# Side-chain edits in a minibinder against a mechanosensitive ion channel domain

A protein surface that mixes charges, small hydrophobic groups and exposed backbone is awkward to bind, because a partner must cover the nonpolar parts without leaving buried polar groups unpaired. Such a site, formed by a helix and the loop after it, was the target here, on a mechanosensitive ion channel domain-containing protein from Haloarculaceae. All structures and binding effects described below were computed, and none was measured.

Target sequence: MLVTERPYQVGDKVTIDGDYGEVTDIDLRATTLRTPEDSAVSIPNATMFTANVSNANDGTPEMMVVVELAVTAAADVDRASAIVREAMVTSKYVYVDGDHPFIVLVEDESYYRTIRGKAYVADLRDEFAFASDVTERSMAAFASEGIEMPEAPFHVSGDY

Starting minibinder, 88 residues: MSLEEMREDAIEIAEDFLSYLENNPDLPRQPLMNILYVSREFAGEFSEEVRERAEDLMEEVADPGSDLDEIRQKAMEMLEDFLEEMEQ

Computed backbone of the complex, before any changes:
Amino acid sequence: MLVTERPYQVGDKVTIDGDYGEVTDIDLRATTLRTPEDSAVSIPNATMFTANVSNANDGTPEMMVVVELAVTAAADVDRASAIVREAMVTSKYVYVDGDHPFIVLVEDESYYRTIRGKAYVADLRDEFAFASDVTERSMAAFASEGIEMPEAPFHVSGDY
Amino acid sequence: MSLEEMREDAIEIAEDFLSYLENNPDLPRQPLMNILYVSREFAGEFSEEVRERAEDLMEEVADPGSDLDEIRQKAMEMLEDFLEEMEQ
């Protein structure tokens, strides 16, 4: 049983030692998570003495979601950032006000740049719908405006 | 970021939102509210008129009985007026 120092409650989105999901049950012996793949992960409460626990929402329905898109080093990163901003702001899942700011950041890598969009979804259960919507609309706009994205980290050779 | 760079960002934001509003006549309430809030925060720094009009439209959007298409058109007019003001 997770006694008096519970860092989460039922309904929270958590990561416990690399297992990510929504807490669906906390009983005497174990905590149960429902993963994004709709599986149940049972984590013994005794394991919690050494577990790293991250809580995304701390009891509220809102949570911050991070969407990452890569562009080539030569791409117009300012325009790419503007495209991601628009996709986030125009999402039906996003909630923007003074307590729920959005942020778009650029991080330089050796051979590409990462655009990281951060915004609050109004309902934590919409995390992946939001991320998919922003990614799809941003990638479509990148293609339309000639903003190149890098190839995958490894090249998959086709049959020749 | 310099004040001139911030002004250029506000212009780009306004241009992008205007185009989006033109192309999305059936925009739901929440995205419309988000556009108005961001317009106030970015364009409102450079236009008191936009700040006031955006605040008024946000109040209208918050009313569940409001006509969203009418508010969308007013938002487009606000952004068009902002862009004209920035050319001066």
């Amino acid at each position: 049983m997770l006694v008096t120092e519970r860092p989460y409650q039922v309904g929270d989105k958590v990561t416990i030692d690399g297992d990510y999901g929504e807490v669906t049950d906390i009983d005497l012996r174990a905590t149960t998570l429902r993963t994004p793949e709709d599986s149940a992960v049972s984590i013994p409460n005794a394991t919690m003495f050494t577990a790293n626990v991250s809580n995304a929402n701390d009891g509220t329905p809102e949570m911050m979601v991070v969407v990452e898109l890569a562009v080539t080093a030569a791409a117009d990163v300012d325009r790419a950032s503007a495209i991601v901003r628009e996709a986030m702001v125009t999402s039906k899942y996003v909630y923007v006000d003074g307590d729920h700011p959005f942020i778009v950041l650029v991080e330089d890598e050796s051979y590409y740049r990462t655009i990281r969009g951060k915004a609050y979804v109004a309902d934590l259960r919409d995390e992946f719908a939001f991320a998919s919507d922003v990614t799809e609309r941003s990638m479509a706009a990148f293609a339309s405006e000639g903003i190149e994205m890098p190839e995958a980290p490894f090249h998959v050779s086709g049959d020749y | 970021m310099s004040l001139e760079e911030m002004r250029e960002d506000a212009i780009e934001i306004a241009e992008d939102f205007l185009s989006y509003l033109e192309n999305n006549p059936d925009l739901p309430r929440q995205p419309l509210m988000n556009i108005l809030y961001v317009s106030r925060e970015f364009a409102g720094e450079f236009s008191e008129e936009v700040r006031e009009r955006a605040e008024d439209l946000m109040e209208e959007v918050a009313d569940p009985g409001s006509d969203l298409d009418e508010i969308r058109q007013k938002a487009m007019e606000m952004l068009e007026d902002f862009l004209e003001e920035m050319e001066q």

The target helix presented Arg79, Ala82, Arg85, Glu86, Val89 and Thr90, and the loop region contributed Ser91, Lys92, Val94 to Gly98, and Phe102. The binder faced them with its first two helices. Each mutant was made from, and compared with, the best design so far, called the reference.

## Asn34Asp

Asn34Asp, in the binder's second helix, was predicted to weaken binding greatly. Asn34 had hydrogen-bonded to the backbone of target Val89 and Val94 while packing against Val89 and Val96, whereas the mutant could not be placed reliably on the target. Aspartate has nearly the same shape but lacks the amide NH2, so it probably set a negative charge where the backbone needed a hydrogen-bond donor.

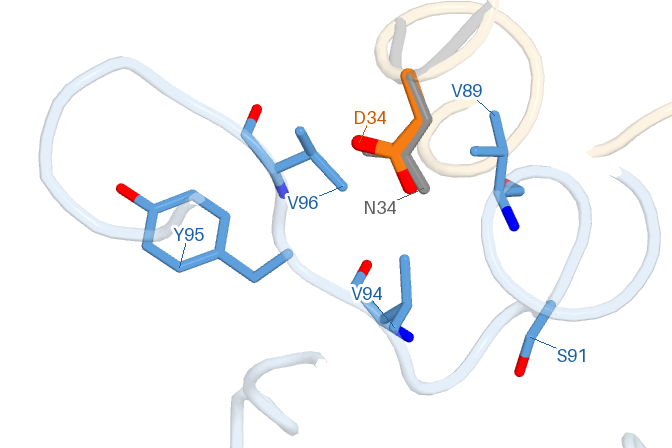
Asn34Asp overlaid on the reference pose near target Val89, Val94 and Val96, with the old side chain gray, the new one orange and target residues blue. In every panel, a dashed line is a polar contact in that particular model; a bond that most other predictions lack is treated as absent in the text.

## Ile35Val

Predicted affinity fell sharply with Ile35Val, at the next position along the helix. Isoleucine had rested against target Thr90, but valine only grazed Val89 and Thr90. Shortening the side chain by one carbon apparently loosened a close fit.

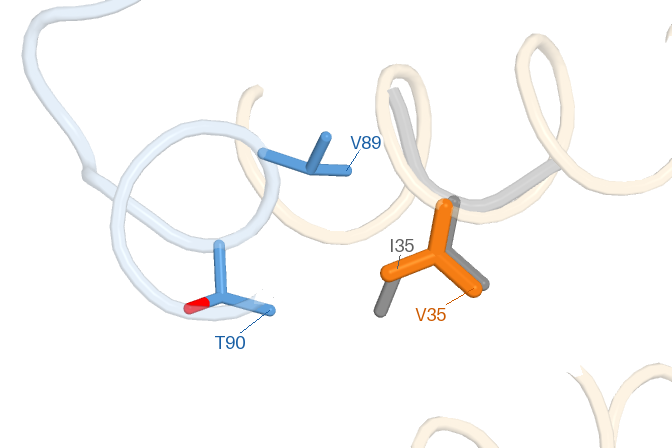
Ile35Val beside target Val89 and Thr90.

## Ile35His

Ile35His was predicted to be strongly deleterious. In place of the isoleucine contact with target Thr90, no dependable binding arrangement emerged. A flat, polar ring may be a poor substitute for a branched hydrocarbon against the threonine methyl group.

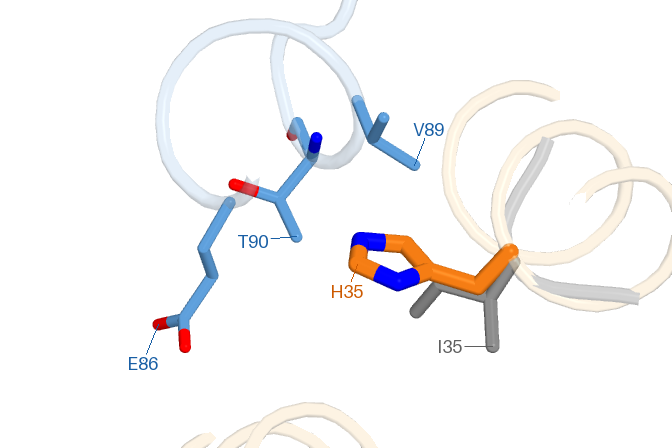
Ile35His superimposed on the reference pose, with target Glu86, Val89 and Thr90.

## Asn34Arg

Asn34Arg was predicted to diminish binding severely. The modelled complex became uncertain, leaving no identifiable replacement for the asparagine's bonds to the target backbone. Arginine can donate hydrogen bonds, but it is charged and was probably too long for the space beside target Val89 and Val96.

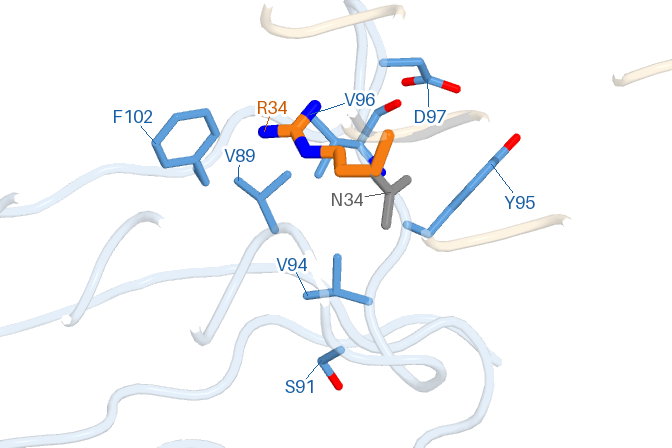
Asn34Arg overlaid on the reference pose among target Val89, Val94, Val96 and Phe102.

## Leu27Thr

With Leu27Thr, predicted affinity rose, and this mutant became the reference. The position lay in the loop between the binder's first two helices, and neither leucine nor threonine touched the target consistently. The contacts therefore did not explain the gain.

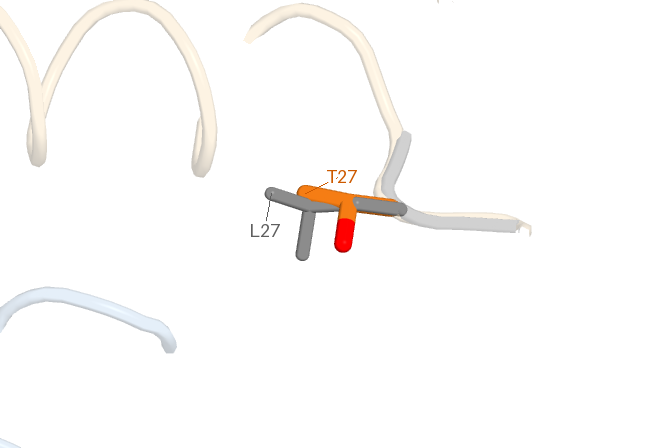
Leu27Thr, with no target residue near enough to be drawn.

## Tyr20His

Tyr20His, in the first helix, was predicted to strengthen binding and was carried forward alongside Thr27. In the reference, tyrosine had packed against target Thr90. Histidine kept that contact and added a hydrogen bond to Glu86. A more compact polar side chain seemed to suit this spot between an acid and a threonine, although the new bond need not have been the cause.

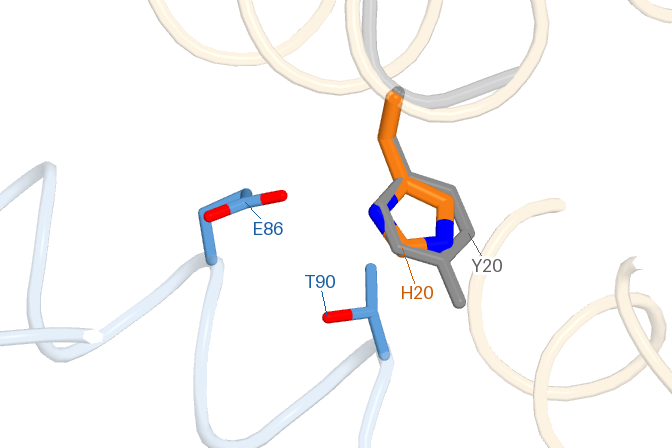
Tyr20His next to target Glu86 and Thr90.

## Phe42Tyr

Phe42Tyr was predicted to be neutral, and the reference kept phenylalanine. Both rings packed from the second helix against target Phe102. The aromatic contact appeared to tolerate an added hydroxyl without profiting from it.

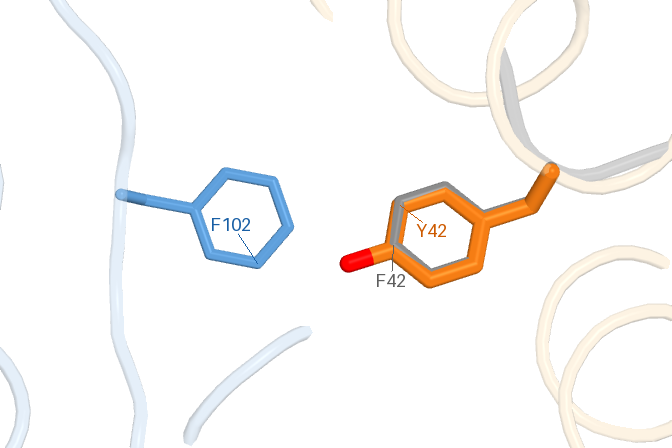
Phe42Tyr against target Phe102.

## Pro31Met

A large fall in predicted affinity followed Pro31Met. Proline, early in the second helix, had touched target Thr90 and Lys92, while methionine touched only Thr90. Binder Asn34 also lost both its packing and its backbone hydrogen bond with Val89. The small, rigid proline may thus have helped seat the helix so that Asn34 could reach its partners.

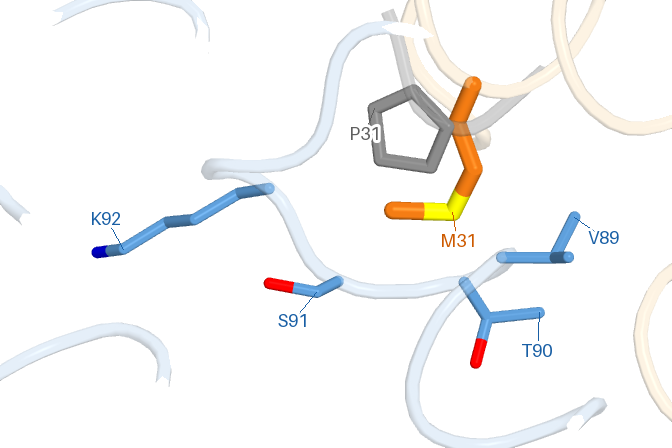
Pro31Met with target Val89, Thr90, Ser91 and Lys92.

## Phe17Gln

Phe17Gln was predicted to weaken binding substantially. The phenyl ring had lain against target Glu86 and Val89 from the first helix, and glutamine made only marginal contact with either. A flexible polar chain presumably could not cover the valine and the hydrocarbon part of the glutamate as a broad ring did.

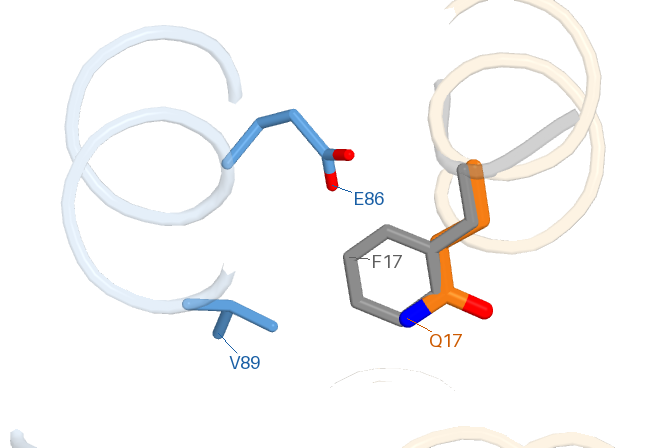
Phe17Gln facing target Glu86 and Val89.

## Asp16Asn

For Asp16Asn, predicted affinity dropped steeply. The salt bridge from this first-helix position to target Arg79 became a neutral hydrogen bond, while packing against Glu86 persisted. The charge pairing with arginine appeared to outweigh any repulsion from the nearby glutamate.

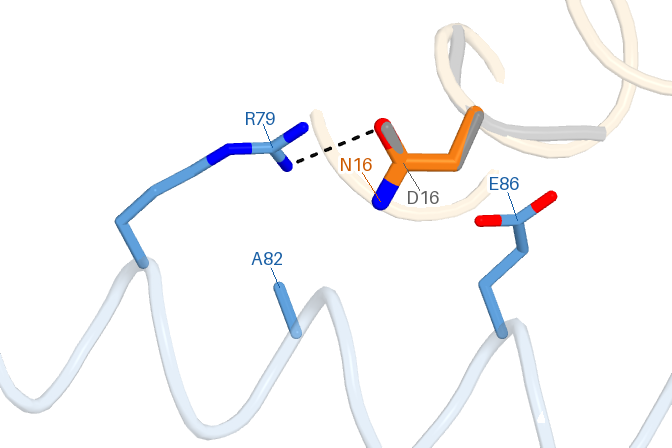
Asp16Asn with target Arg79, Ala82 and Glu86.

## Tyr37Ile

Tyr37Ile was predicted to be highly deleterious. Tyrosine had extended from the second helix across target Val96 and Asp97 and hydrogen-bonded to the backbone of Gly98. Isoleucine retained only the Val96 contact, and binder Asn34 lost a hydrogen bond that it made to the Val96 backbone in the reference. Hydrophobicity alone seemed insufficient without the reach and hydroxyl of tyrosine.

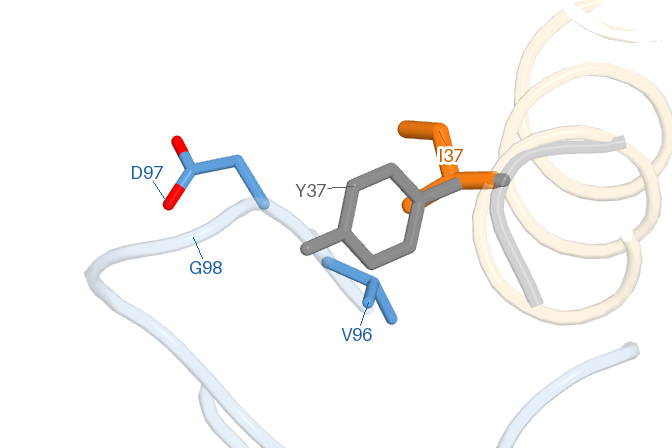
Tyr37Ile along target Val96, Asp97 and Gly98.

## His20Arg

His20Arg was predicted to diminish binding markedly. Histidine had bonded to target Glu86 and packed against Thr90, but the arginine mutant had no well-defined position on the target. Although arginine could in principle pair with the glutamate, its length may have been hard to accommodate.

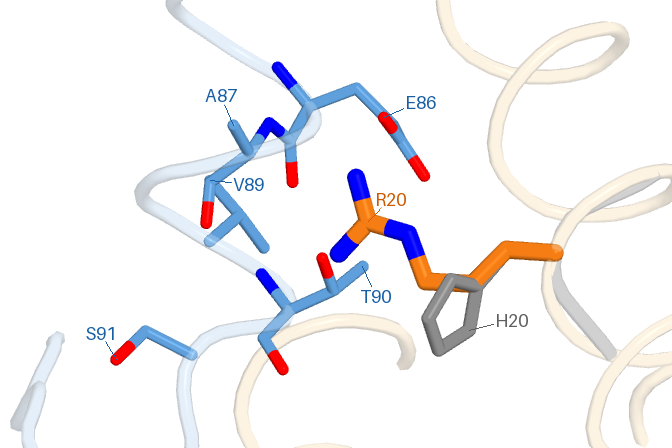
His20Arg superimposed on the reference pose near target Glu86, Val89 and Thr90.

## Asn34Ile

Predicted affinity fell far below the reference with Asn34Ile. Asparagine by now hydrogen-bonded to the backbone of target Val89, Val94 and Val96, and the mutant gave no trustworthy model of the complex. Isoleucine might seem a match for the surrounding valines, but it would leave their backbone groups without a polar partner.

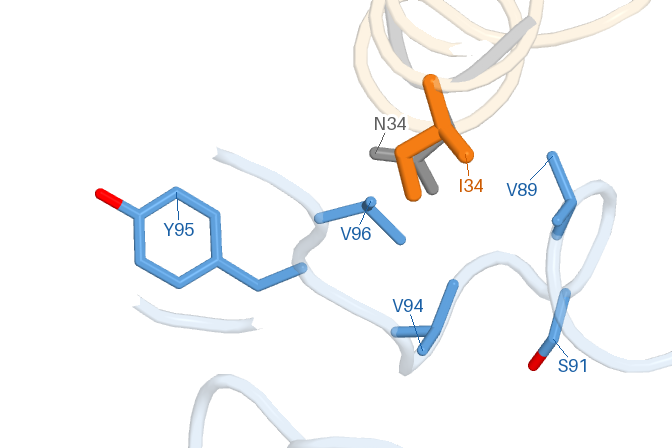
Asn34Ile overlaid on the reference pose beside target Val89, Val94 and Val96.

## His20Asn

His20Asn left predicted affinity essentially unchanged, and histidine was retained. Asparagine packed against target Thr90 without the hydrogen bond to Glu86, while binder Gln30 gained a contact with target Tyr95. That contact may have offset the loss, or the bond may have mattered little. Taken together, the variants at position 20 suggested a preference for modest size.

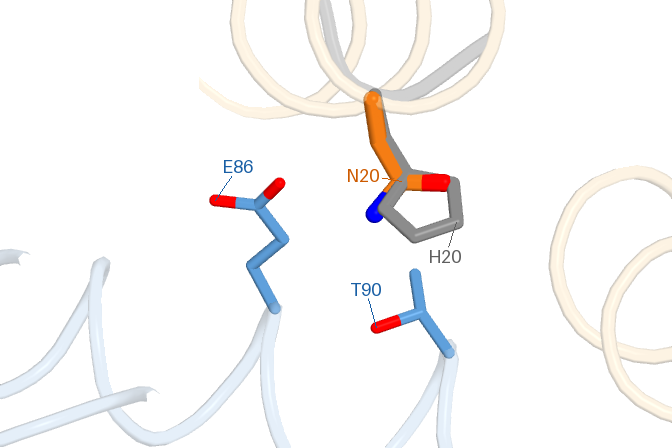
His20Asn beside target Glu86 and Thr90.

## Asn34Ala

Asn34Ala was predicted to weaken binding considerably. Alanine still packed against target Val89 and Val96, but the side-chain hydrogen bonds to the backbone were gone, and binder Tyr37 lost its bond to Gly98. Because alanine adds neither bulk nor charge, this mutant pointed most directly to the value of the amide itself.

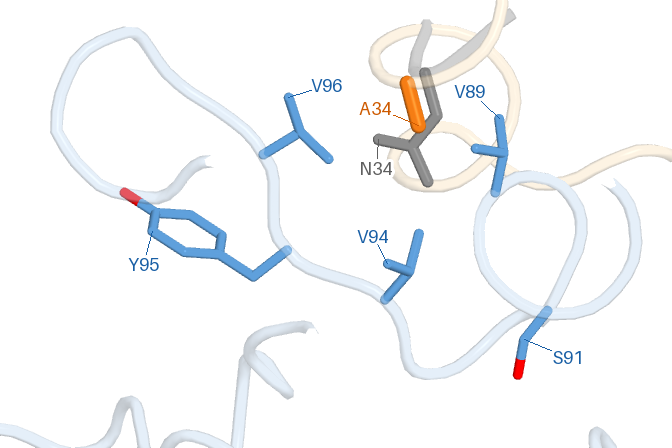
Asn34Ala among target Val89, Val94 and Val96.

## Asn34Asp with Thr27 and His20

Made again on the current reference, Asn34Asp was predicted to be strongly deleterious. The asparagine's bonds to target Val89, Val94 and Val96 gave way to an unresolved binding mode. Thr27 and His20 evidently did not compensate for a carboxylate facing the target backbone.

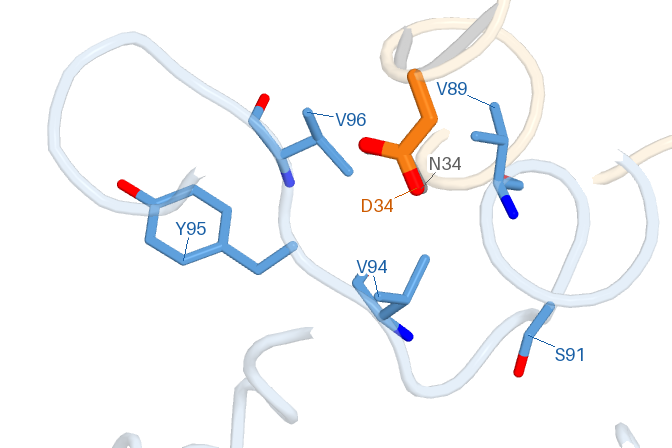
Asn34Asp superimposed on the reference pose near target Val89, Val94 and Val96.

## Asn34Trp

Asn34Trp brought a large decline in predicted affinity. Where asparagine had fitted between target Val89 and Val96, tryptophan yielded no credible bound structure. Its indole carries a hydrogen-bond donor, but the ring was probably too bulky to reproduce the amide's geometry.

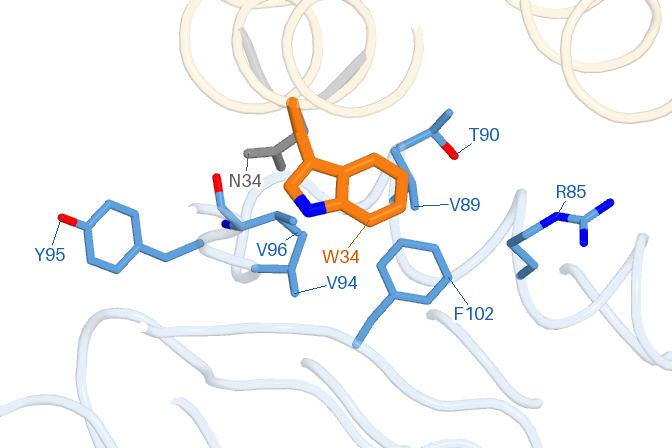
Asn34Trp overlaid on the reference pose among target Arg85, Val89, Val96 and Phe102.

## Ile13Lys

Ile13Lys was predicted to diminish binding, though less drastically than the other unfavorable edits. Both residues packed from the first helix against target Arg85, but lysine brought a positive charge close to it. Binder Asp9 gained a salt bridge to Arg85, which apparently did not make up for the repulsion.

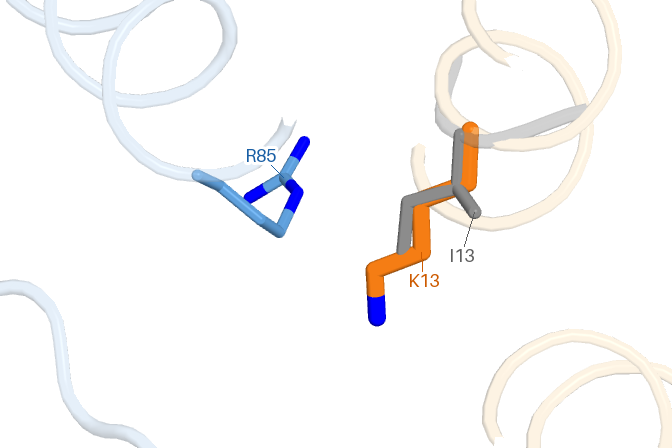
Ile13Lys against target Arg85.

## Final design and the preferences of the site

The best design was Tyr20His+Leu27Thr. Its predicted affinity was far above that of the starting binder, and its interface was modelled with confidence.

Final sequence: MSLEEMREDAIEIAEDFLSHLENNPDTPRQPLMNILYVSREFAGEFSEEVRERAEDLMEEVADPGSDLDEIRQKAMEMLEDFLEEMEQ

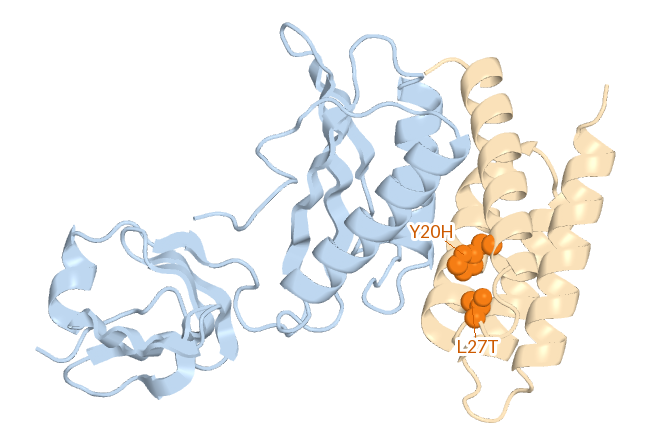
The final complex, with the target pale blue, the binder pale orange and the side chains changed by Tyr20His+Leu27Thr as orange spheres.

Along the target loop, the predictions favored side chains that pair with backbone. Binder position 34 needed the small, neutral amide of asparagine to engage Val89, Val94 and Val96, and every replacement tried was far poorer. Tyr37 supplied the length and hydroxyl to reach Gly98, and Pro31 fitted against Thr90 and Lys92. For nonpolar packing, the models favored Phe17 and Ile35 over Val89 and Thr90, and accepted either phenylalanine or tyrosine at position 42 against Phe102. Binder Val38 also covered Val89 and Phe102 but was not varied.

Along the target helix, the predictions favored an acid at binder position 16 opposite Arg79, uncharged isoleucine at 13 against Arg85, and a compact polar residue, histidine or asparagine, at 20. Binder Glu12, also unvaried, formed salt bridges with both target arginines in the final model. Thr27 was preferred for reasons that the contacts did not reveal. The changes predicted to be worth avoiding were replacing Asn34, Pro31 or Tyr37, neutralizing Asp16, putting smaller or polar residues at 17 or 35, and placing long, positively charged side chains at 13 or 20.